Our target was TsaE, the tRNA threonylcarbamoyladenosine biosynthesis protein from Chlamydiota, or possibly one domain of it: MNFDFENDASPLRFLTFSDEETREIGRNLGKNLKKNTIICFFGDLGAGKTTFIKGLVFGVNGFQEEEVNSPTYTYLNIYPGTIPVYHFDLYRLEHVEDFLHMGFEDYLHADGICCIEWSERISEIIPQEAMRAVLKCLDRDKREIELFLGEVK

We began with this 92-residue minibinder: SFLRGPPPPGMSARAWRARRLAVEILSMTLASKLAGRPDVVRILQKLDAGEPISDAELEELKRAQREMPDDPQARRLLEIVEQAQAEEAAAQ

In silico complex, binder last:
């Protein structure tokens, strides 16, 4: 029986049945990321993006999950550690030029991990090697996480 | 070696990276569910580290999966590992 990893367009798919399982997938991804990884997050409200990011940040550097939240008003939270995590929420961003004027582009290459919610706001500057995580609410407690690996440099 | 070397012939770098990442995520997710089985957890830790496992170790994982309630992610992990071992054996 063949697993279809030979198709570069195919995502990795995970199903979770609780917030803890979603955090666990995030933790196991985070511990295996290399610095300068960029991950763009997609999904409707309640799809589990923040839950997944809580786990991911802990996996990267042990930062406490309960202190991770989306920086809707400030655009950026930085979670310190051996590899820092730069957590963007660009919901309120109106123009890509504002992202650039705030100096935020520098974080994309600052030897950390970038987690970007609402990356559509800056789509023209997202590199092709960026990963994409698409989360869907399938049922009350059931979530699907599709992880798309970007182009290999 | 199993998941640490270059991709096997005919597999793209992206597909190989995806396989490695899937094994890393799924092996430790399954290990959390099987914490009462230290013999199986040790095998899953080898997979997480990218180390090859023996045919006997693979059969132990298969037995553990059959003894637990149906778990699609455990089945997915076993499919990946089985395929990777078959490809490695054929390349010898």
């Amino acid at each position: 029986m063949n697993f279809d990893f030979e198709n570069d367009a195919s995502p990795l798919r995970f199903l979770t049945f609780s917030d803890e399982e979603t955090r666990e997938i995030g933790r196991n991804l985070g511990k295996n990321l290399k610095k300068n990884t960029i991950i763009c997050f997609f999904g409707d409200l309640g799809a589990g993006k923040t839950t997944f990011i809580k786990g991911l940040v802990f996996g990267v550097n042990g930062f406490q999950e309960e202190e991770v939240n989306s920086p809707t008003y400030t655009y950026l939270n930085i979670y310190p550690g051996t590899i820092p995590v730069y957590h963007f929420d660009l919901y309120r961003l109106e123009h890509v030029e504002d992202f650039l004027h705030m100096g935020f582009e520098d974080y994309l290459h600052a030897d950390g991990i970038c987690c970007i919610e609402w990356s559509e706001r800056i789509s023209e500057i997202i590199p092709q090697e960026a990963m994409r995580a698409v989360l869907k609410c399938l049922d009350r407690d059931k979530r699907e996480i599709e992880l798309f690996l970007g182009e290999v440099k | 070696s199993f998941l640490r070397g270059p991709p096997p012939p005919g597999m793209s770098a992206r597909a190989w990276r995806a396989r490695r990442l899937a094994v890393e995520i799924l092996s430790m997710t399954l290990a959390s569910k099987l914490a009462g089985r230290p013999d199986v957890v040790r095998i899953l830790q080898k997979l997480d580290a990218g180390e090859p496992i023996s045919d006997a170790e693979l059969e132990e994982l298969k037995r553990a999966q059959r003894e637990m309630p149906d778990d699609p992610q455990a089945r997915r992990l076993l499919e990946i590992v089985e395929q990777a071992q078959a490809e490695e054996a054929a390349a010898q």

The site on the target combined a helical stretch, including Glu24, Ile25, Asn28, Leu29, Lys31 and Asn32, with strand residues such as Leu12, Phe14 and Met131, and loop residues such as Asp8, Leu149 and Val152. The binder met it mainly with its first helix, helped by its fourth.

Every structure and outcome you will meet here came from a structural model, so take them as plausible predictions that no experiment has checked. Each design was built on, and compared with, the best one so far, which I will call the template.

## Design 1: Ile25Tyr

The first replacement was Ile25Tyr. The binder's Ile25 had been nestled among the target's Phe14, Ile25, Asn28 and Leu29. This design was predicted to bind more weakly. It could not be placed reliably on the target, so I have no new contacts to describe, but a rigid aromatic ring was probably too bulky for that mostly hydrophobic spot.

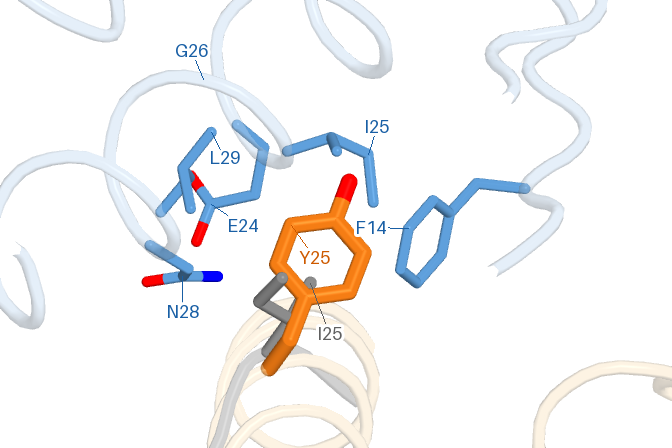
Ile25Tyr is overlaid on the template's pose near the target's Phe14, Ile25, Asn28 and Leu29, with the old side chain gray, the new one orange and target residues blue. These views use one predicted model apiece and draw its polar contacts as dashes; the discussion ignores those that don't recur across predictions.

## Design 2: Glu24Tyr and Gln73Ile

Next came Glu24Tyr with Gln73Ile. The binder's Glu24 had rested against the target's Asn32, while Gln73 touched Phe14 and hydrogen-bonded to the backbone of Leu15. The pair was predicted to bind more weakly. Tyr24 lay against Asn28 and Asn32, but Ile73 only grazed the target's Leu15 and Ile25. Losing the backbone hydrogen bond may have mattered, though we could not separate the two replacements.

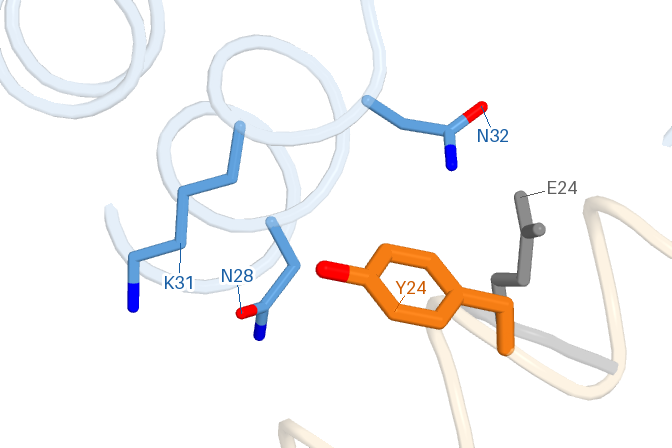
Glu24Tyr is shown beside the target's Asn28, Lys31 and Asn32.

## Design 3: Met28Gln

Then we had Met28Gln, where the binder's methionine had leaned on the target's Lys31. This design was predicted to bind more tightly, and it became the template. Gln28 lay against the target's Asn28 and hydrogen-bonded to Asn32. An amide can both donate and accept hydrogen bonds, which probably suited these asparagines better than a greasy side chain did.

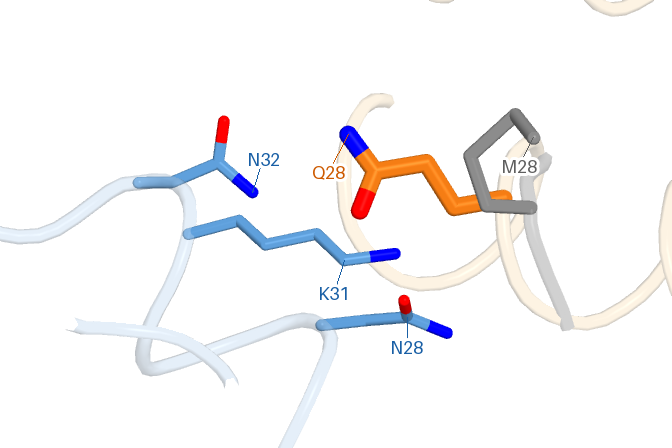
Met28Gln is shown with the target's Asn28, Lys31 and Asn32.

## Design 4: Ile25Arg

Ile25Arg returned to the binder isoleucine cradled by the target's Phe14, Ile25, Asn28 and Leu29. The prediction was for much weaker binding, and no trustworthy pose emerged. Burying a charge is expensive, and these largely nonpolar neighbors likely offered little in exchange for the water arginine would have to shed.

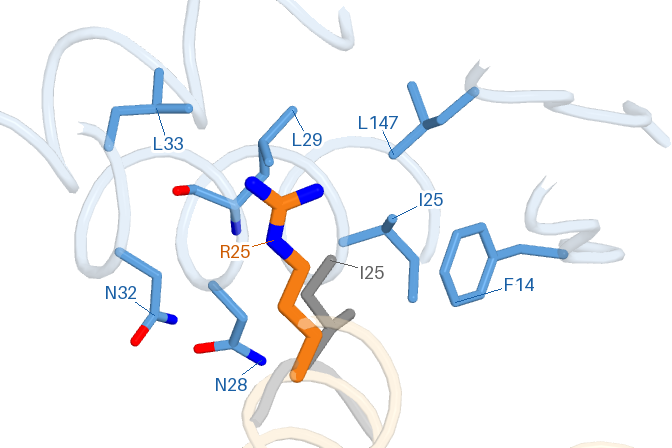
Ile25Arg is superimposed on the template's pose among target residues including Phe14, Ile25, Leu29 and Leu147.

## Design 5: Leu21Gln and Leu26Phe

Here two binder leucines changed, through Leu21Gln and Leu26Phe. Leu21 had touched the target's Leu12 and Leu29, and Leu26 had touched Phe14. The design was predicted to bind far more weakly, and its position on the target was uncertain. A polar amide between leucines could have been responsible, as could a ring crowding Phe14, or both.

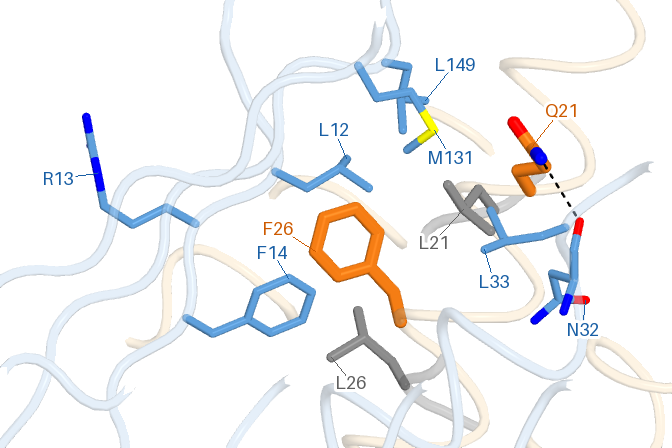
Leu21Gln and Leu26Phe appear near the target's Leu12, Phe14, Met131 and Leu149.

## Design 6: Leu21Ile

Leu21Ile simply moved a branch in the side chain that sat against the target's Leu12 and Leu29. It was predicted to bind much more weakly. The binder shifted, Ile21 met Asn32 and Leu149 instead, and the binder's Ile25 and Thr29 both lost touch with the target's Ile25. Notice that leucine and isoleucine are the same size and similarly hydrophobic. Shape, it seems, mattered here.

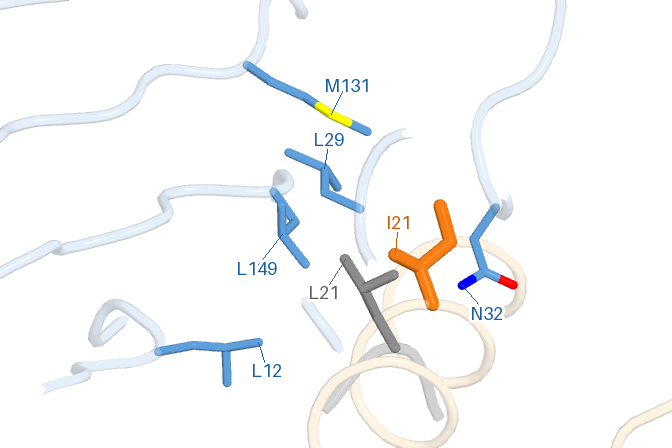
Leu21Ile is shown among the target's Leu12, Leu29, Asn32, Met131 and Leu149.

## Design 7: Ser12Phe and Arg14Met

We moved to the start of the first helix with Ser12Phe and Arg14Met. In this template the binder's Ser12, in the preceding loop, had no stable partner, and Arg14 lay against the target's Leu149. Together they were predicted to bind more weakly. Phe12 found no lasting contact, and Met14 touched Gly150 and Glu151. The binder shifted, drawing its Leu21 off the target's Leu12 and bringing its Arg17 near the like-charged Lys34. Either replacement might have prompted that move.

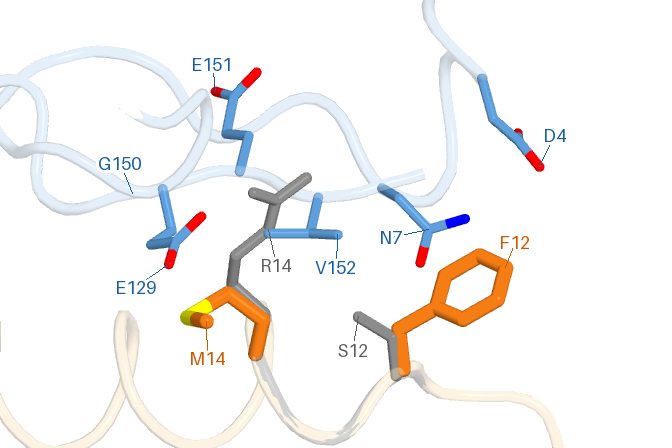
Arg14Met and Ser12Phe are shown near the target's Asn7, Gly150, Glu151 and Val152, with the old binder overlaid on the new pose.

## Design 8: Arg14Glu

Arg14Glu reversed the charge of that same binder residue beside the target's Leu149. Predicted binding was weaker. The pose moved again, and Glu14 ended up against Val152. With the target's Asp8 and Glu151 in the neighborhood, a positive side chain was plausibly a better match than a negative one.

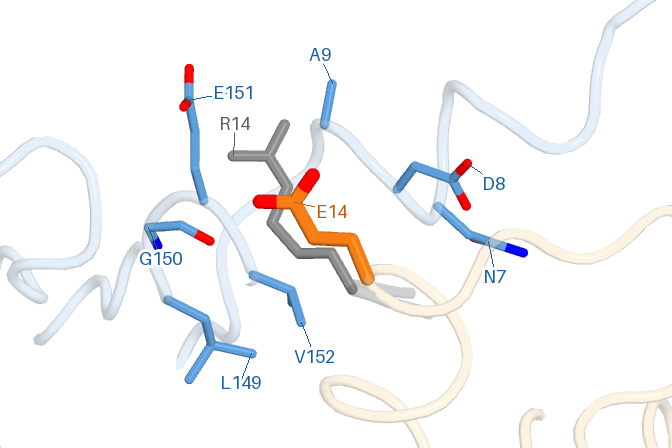
Arg14Glu is shown with the target's Asp8, Leu149, Glu151 and Val152.

## Design 9: Ala18Val and Leu21Tyr

This design combined Ala18Val with Leu21Tyr. The binder's Ala18 had sat against the target's Leu149, and Leu21 against Leu12 and Leu29. It was predicted to bind far more weakly, with no dependable placement. Both replacements added bulk on the same helical face, so crowding was a reasonable guess, without telling us which was to blame.

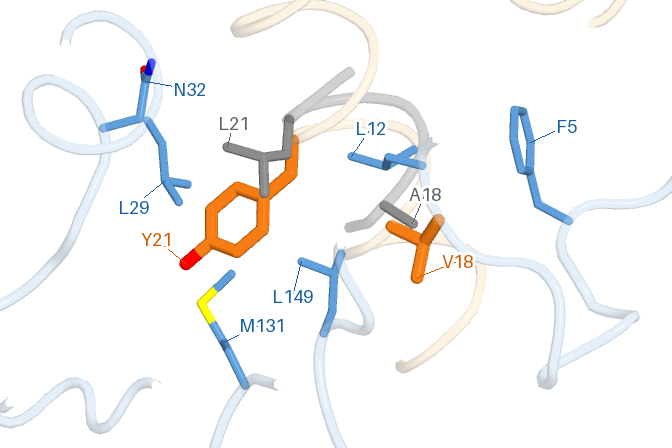
Leu21Tyr and Ala18Val appear near the target's Leu12, Leu29, Met131 and Leu149.

## Design 10: Ser12Glu

Ser12Glu changed only the binder's loop serine, which had no persistent contact with the target. The design was predicted to bind more weakly. Glu12 had no such contact either, so the contacts did not explain the result. Serine often caps the start of a helix, and losing that role was one possibility.

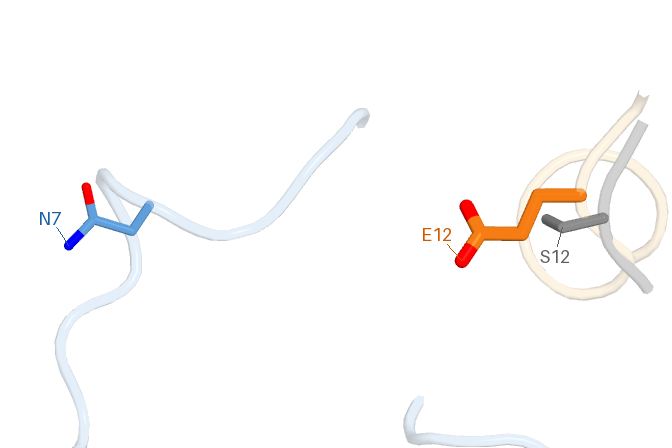
Ser12Glu is shown near the target's Asn7.

## Design 11: Arg17Lys

Arg17Lys kept the positive charge on a binder residue that rested on the target's Leu149. The model predicted weaker binding. Lys17 still touched Leu149, and both it and the binder's Arg14 now reached Val152. The contacts gave no clear reason, and we saw that more of them need not mean tighter predicted binding.

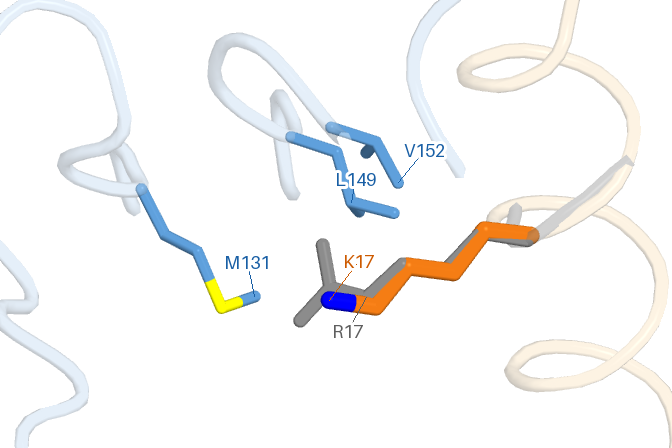
Arg17Lys is shown beside the target's Met131, Leu149 and Val152.

## Design 12: Ala18Pro and Gln28Leu

Now came Ala18Pro with Gln28Leu. The binder's Ala18 had touched the target's Leu149, while Gln28 met Asn28 and hydrogen-bonded to Asn32. This combination was predicted to bind much more weakly, and no convincing pose was found. Proline tends to disrupt a helix, and leucine's side chain cannot hydrogen-bond, so either could have contributed.

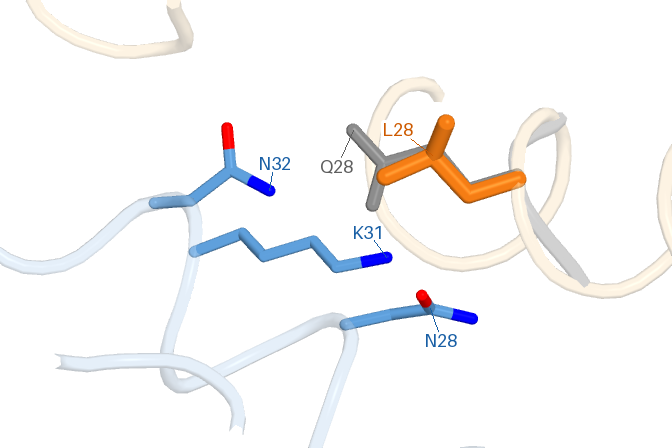
Gln28Leu is shown near the target's Asn28, Lys31 and Asn32.

## Design 13: Glu24Arg and Ile43Val

Glu24Arg arrived together with Ile43Val. The binder's Glu24 had lain against the target's Asn32, and Ile43, in the second helix, had no regular target contact. Tighter binding was predicted, and both replacements entered the template. Arg24 kept the contact with Asn32 and added a hydrogen bond, while Val43 stayed out of the interface. The binder's Leu21 also reached Asn32. The new hydrogen bond was an attractive explanation, but neither replacement was tested alone.

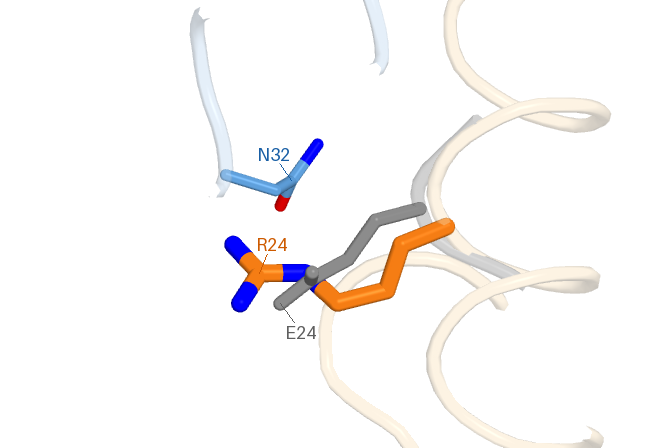
Glu24Arg is shown next to the target's Asn32.

## Design 14: Arg24Gln and Gln73Ile

Next, Arg24Gln was paired with Gln73Ile. The binder's Arg24 had hydrogen-bonded to the target's Asn32, and Gln73 now touched the target's Ile25. The design was predicted to bind about as tightly as the template, which we kept. Gln24 preserved the hydrogen bond and Ile73 lay on Phe14, although the pose shifted and the binder's Arg14 lost a salt bridge to Glu151. This suggested that position 24 could serve Asn32 without carrying a charge.

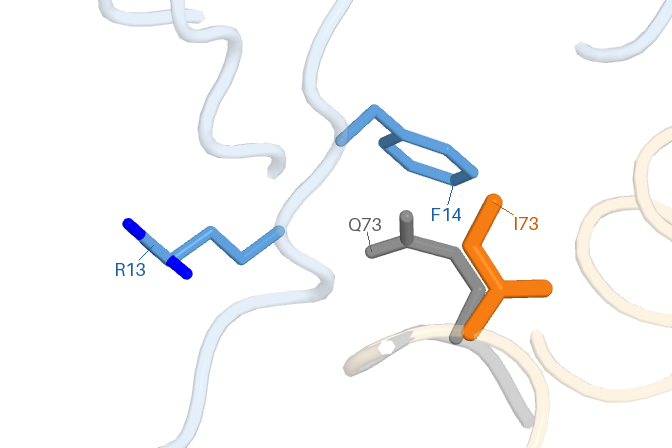
Gln73Ile is shown near the target's Arg13 and Phe14, with the old binder overlaid on the new pose.

## Design 15: Ile25Met

Ile25Met put a flexible hydrophobic chain where the binder's isoleucine met the target's Phe14, Ile25, Asn28 and Leu29. It was predicted to bind more weakly. Met25 reached Leu12 but let go of the target's Ile25, and as the binder shifted, its Arg17 lost Leu149 and the Gly150 backbone. As with tyrosine and arginine, a longer side chain apparently fitted less well than compact isoleucine.

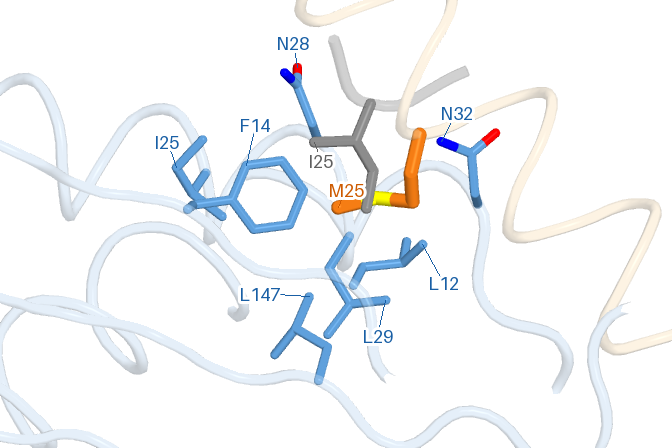
Ile25Met is shown among the target's Leu12, Phe14, Ile25, Asn28 and Leu29.

## Design 16: Ala22Glu

Ala22Glu placed an acid where the binder's alanine had touched the target's Leu12. This design was predicted to bind much more tightly, and it became the template. Glu22 still lay on Leu12, with no new hydrogen bond or salt bridge, and the binder's Arg14 even lost its salt bridge to Glu151. The contacts left the gain unexplained. Perhaps glutamate's methylene groups covered the leucine while its charge stayed in water.

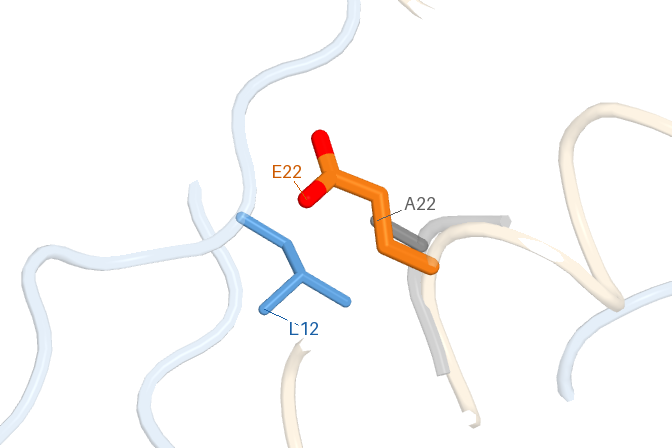
Ala22Glu is shown against the target's Leu12.

## What the target wanted

That last template was the best design overall: SFLRGPPPPGMSARAWRARRLEVRILSQTLASKLAGRPDVVRVLQKLDAGEPISDAELEELKRAQREMPDDPQARRLLEIVEQAQAEEAAAQ

It carried Ala22Glu, Glu24Arg, Met28Gln and Ile43Val. It had a confidently modelled interface and was predicted to bind far more tightly than the starting design.

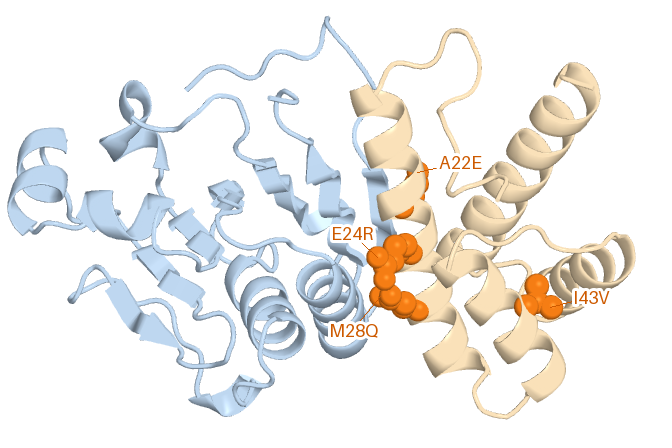
The whole final complex is shown with the target pale blue, the binder pale orange and the side chains that differ from the start as orange spheres.

So what did the predictions favor? At the center, they favored aliphatic side chains of just the right shape: the binder's Leu21 against the target's Leu12 and Leu29, and its Ile25 against Phe14, Ile25 and Leu29. The binder's Leu26 added cover for Phe14, and beside the target's Leu12, glutamate at binder position 22 was strongly preferred to alanine.

Along the target's helix, they favored hydrogen-bonding partners for Asn32: glutamine at binder position 28, and arginine or perhaps glutamine at 24. Toward the target's loops, they favored keeping the binder's Ser12, Arg14 and Arg17. In the final model the first two engaged Asp8, and both arginines hydrogen-bonded to the backbone of Gly150.

The predictions argued against an acid at binder position 12 or 14, lysine at 17, and valine or proline at 18, though those last two were tried only alongside other replacements. Above all, they favored leaving the binder's Leu21 and Ile25 alone, since every design that altered their size, polarity or branching was predicted to bind more weakly.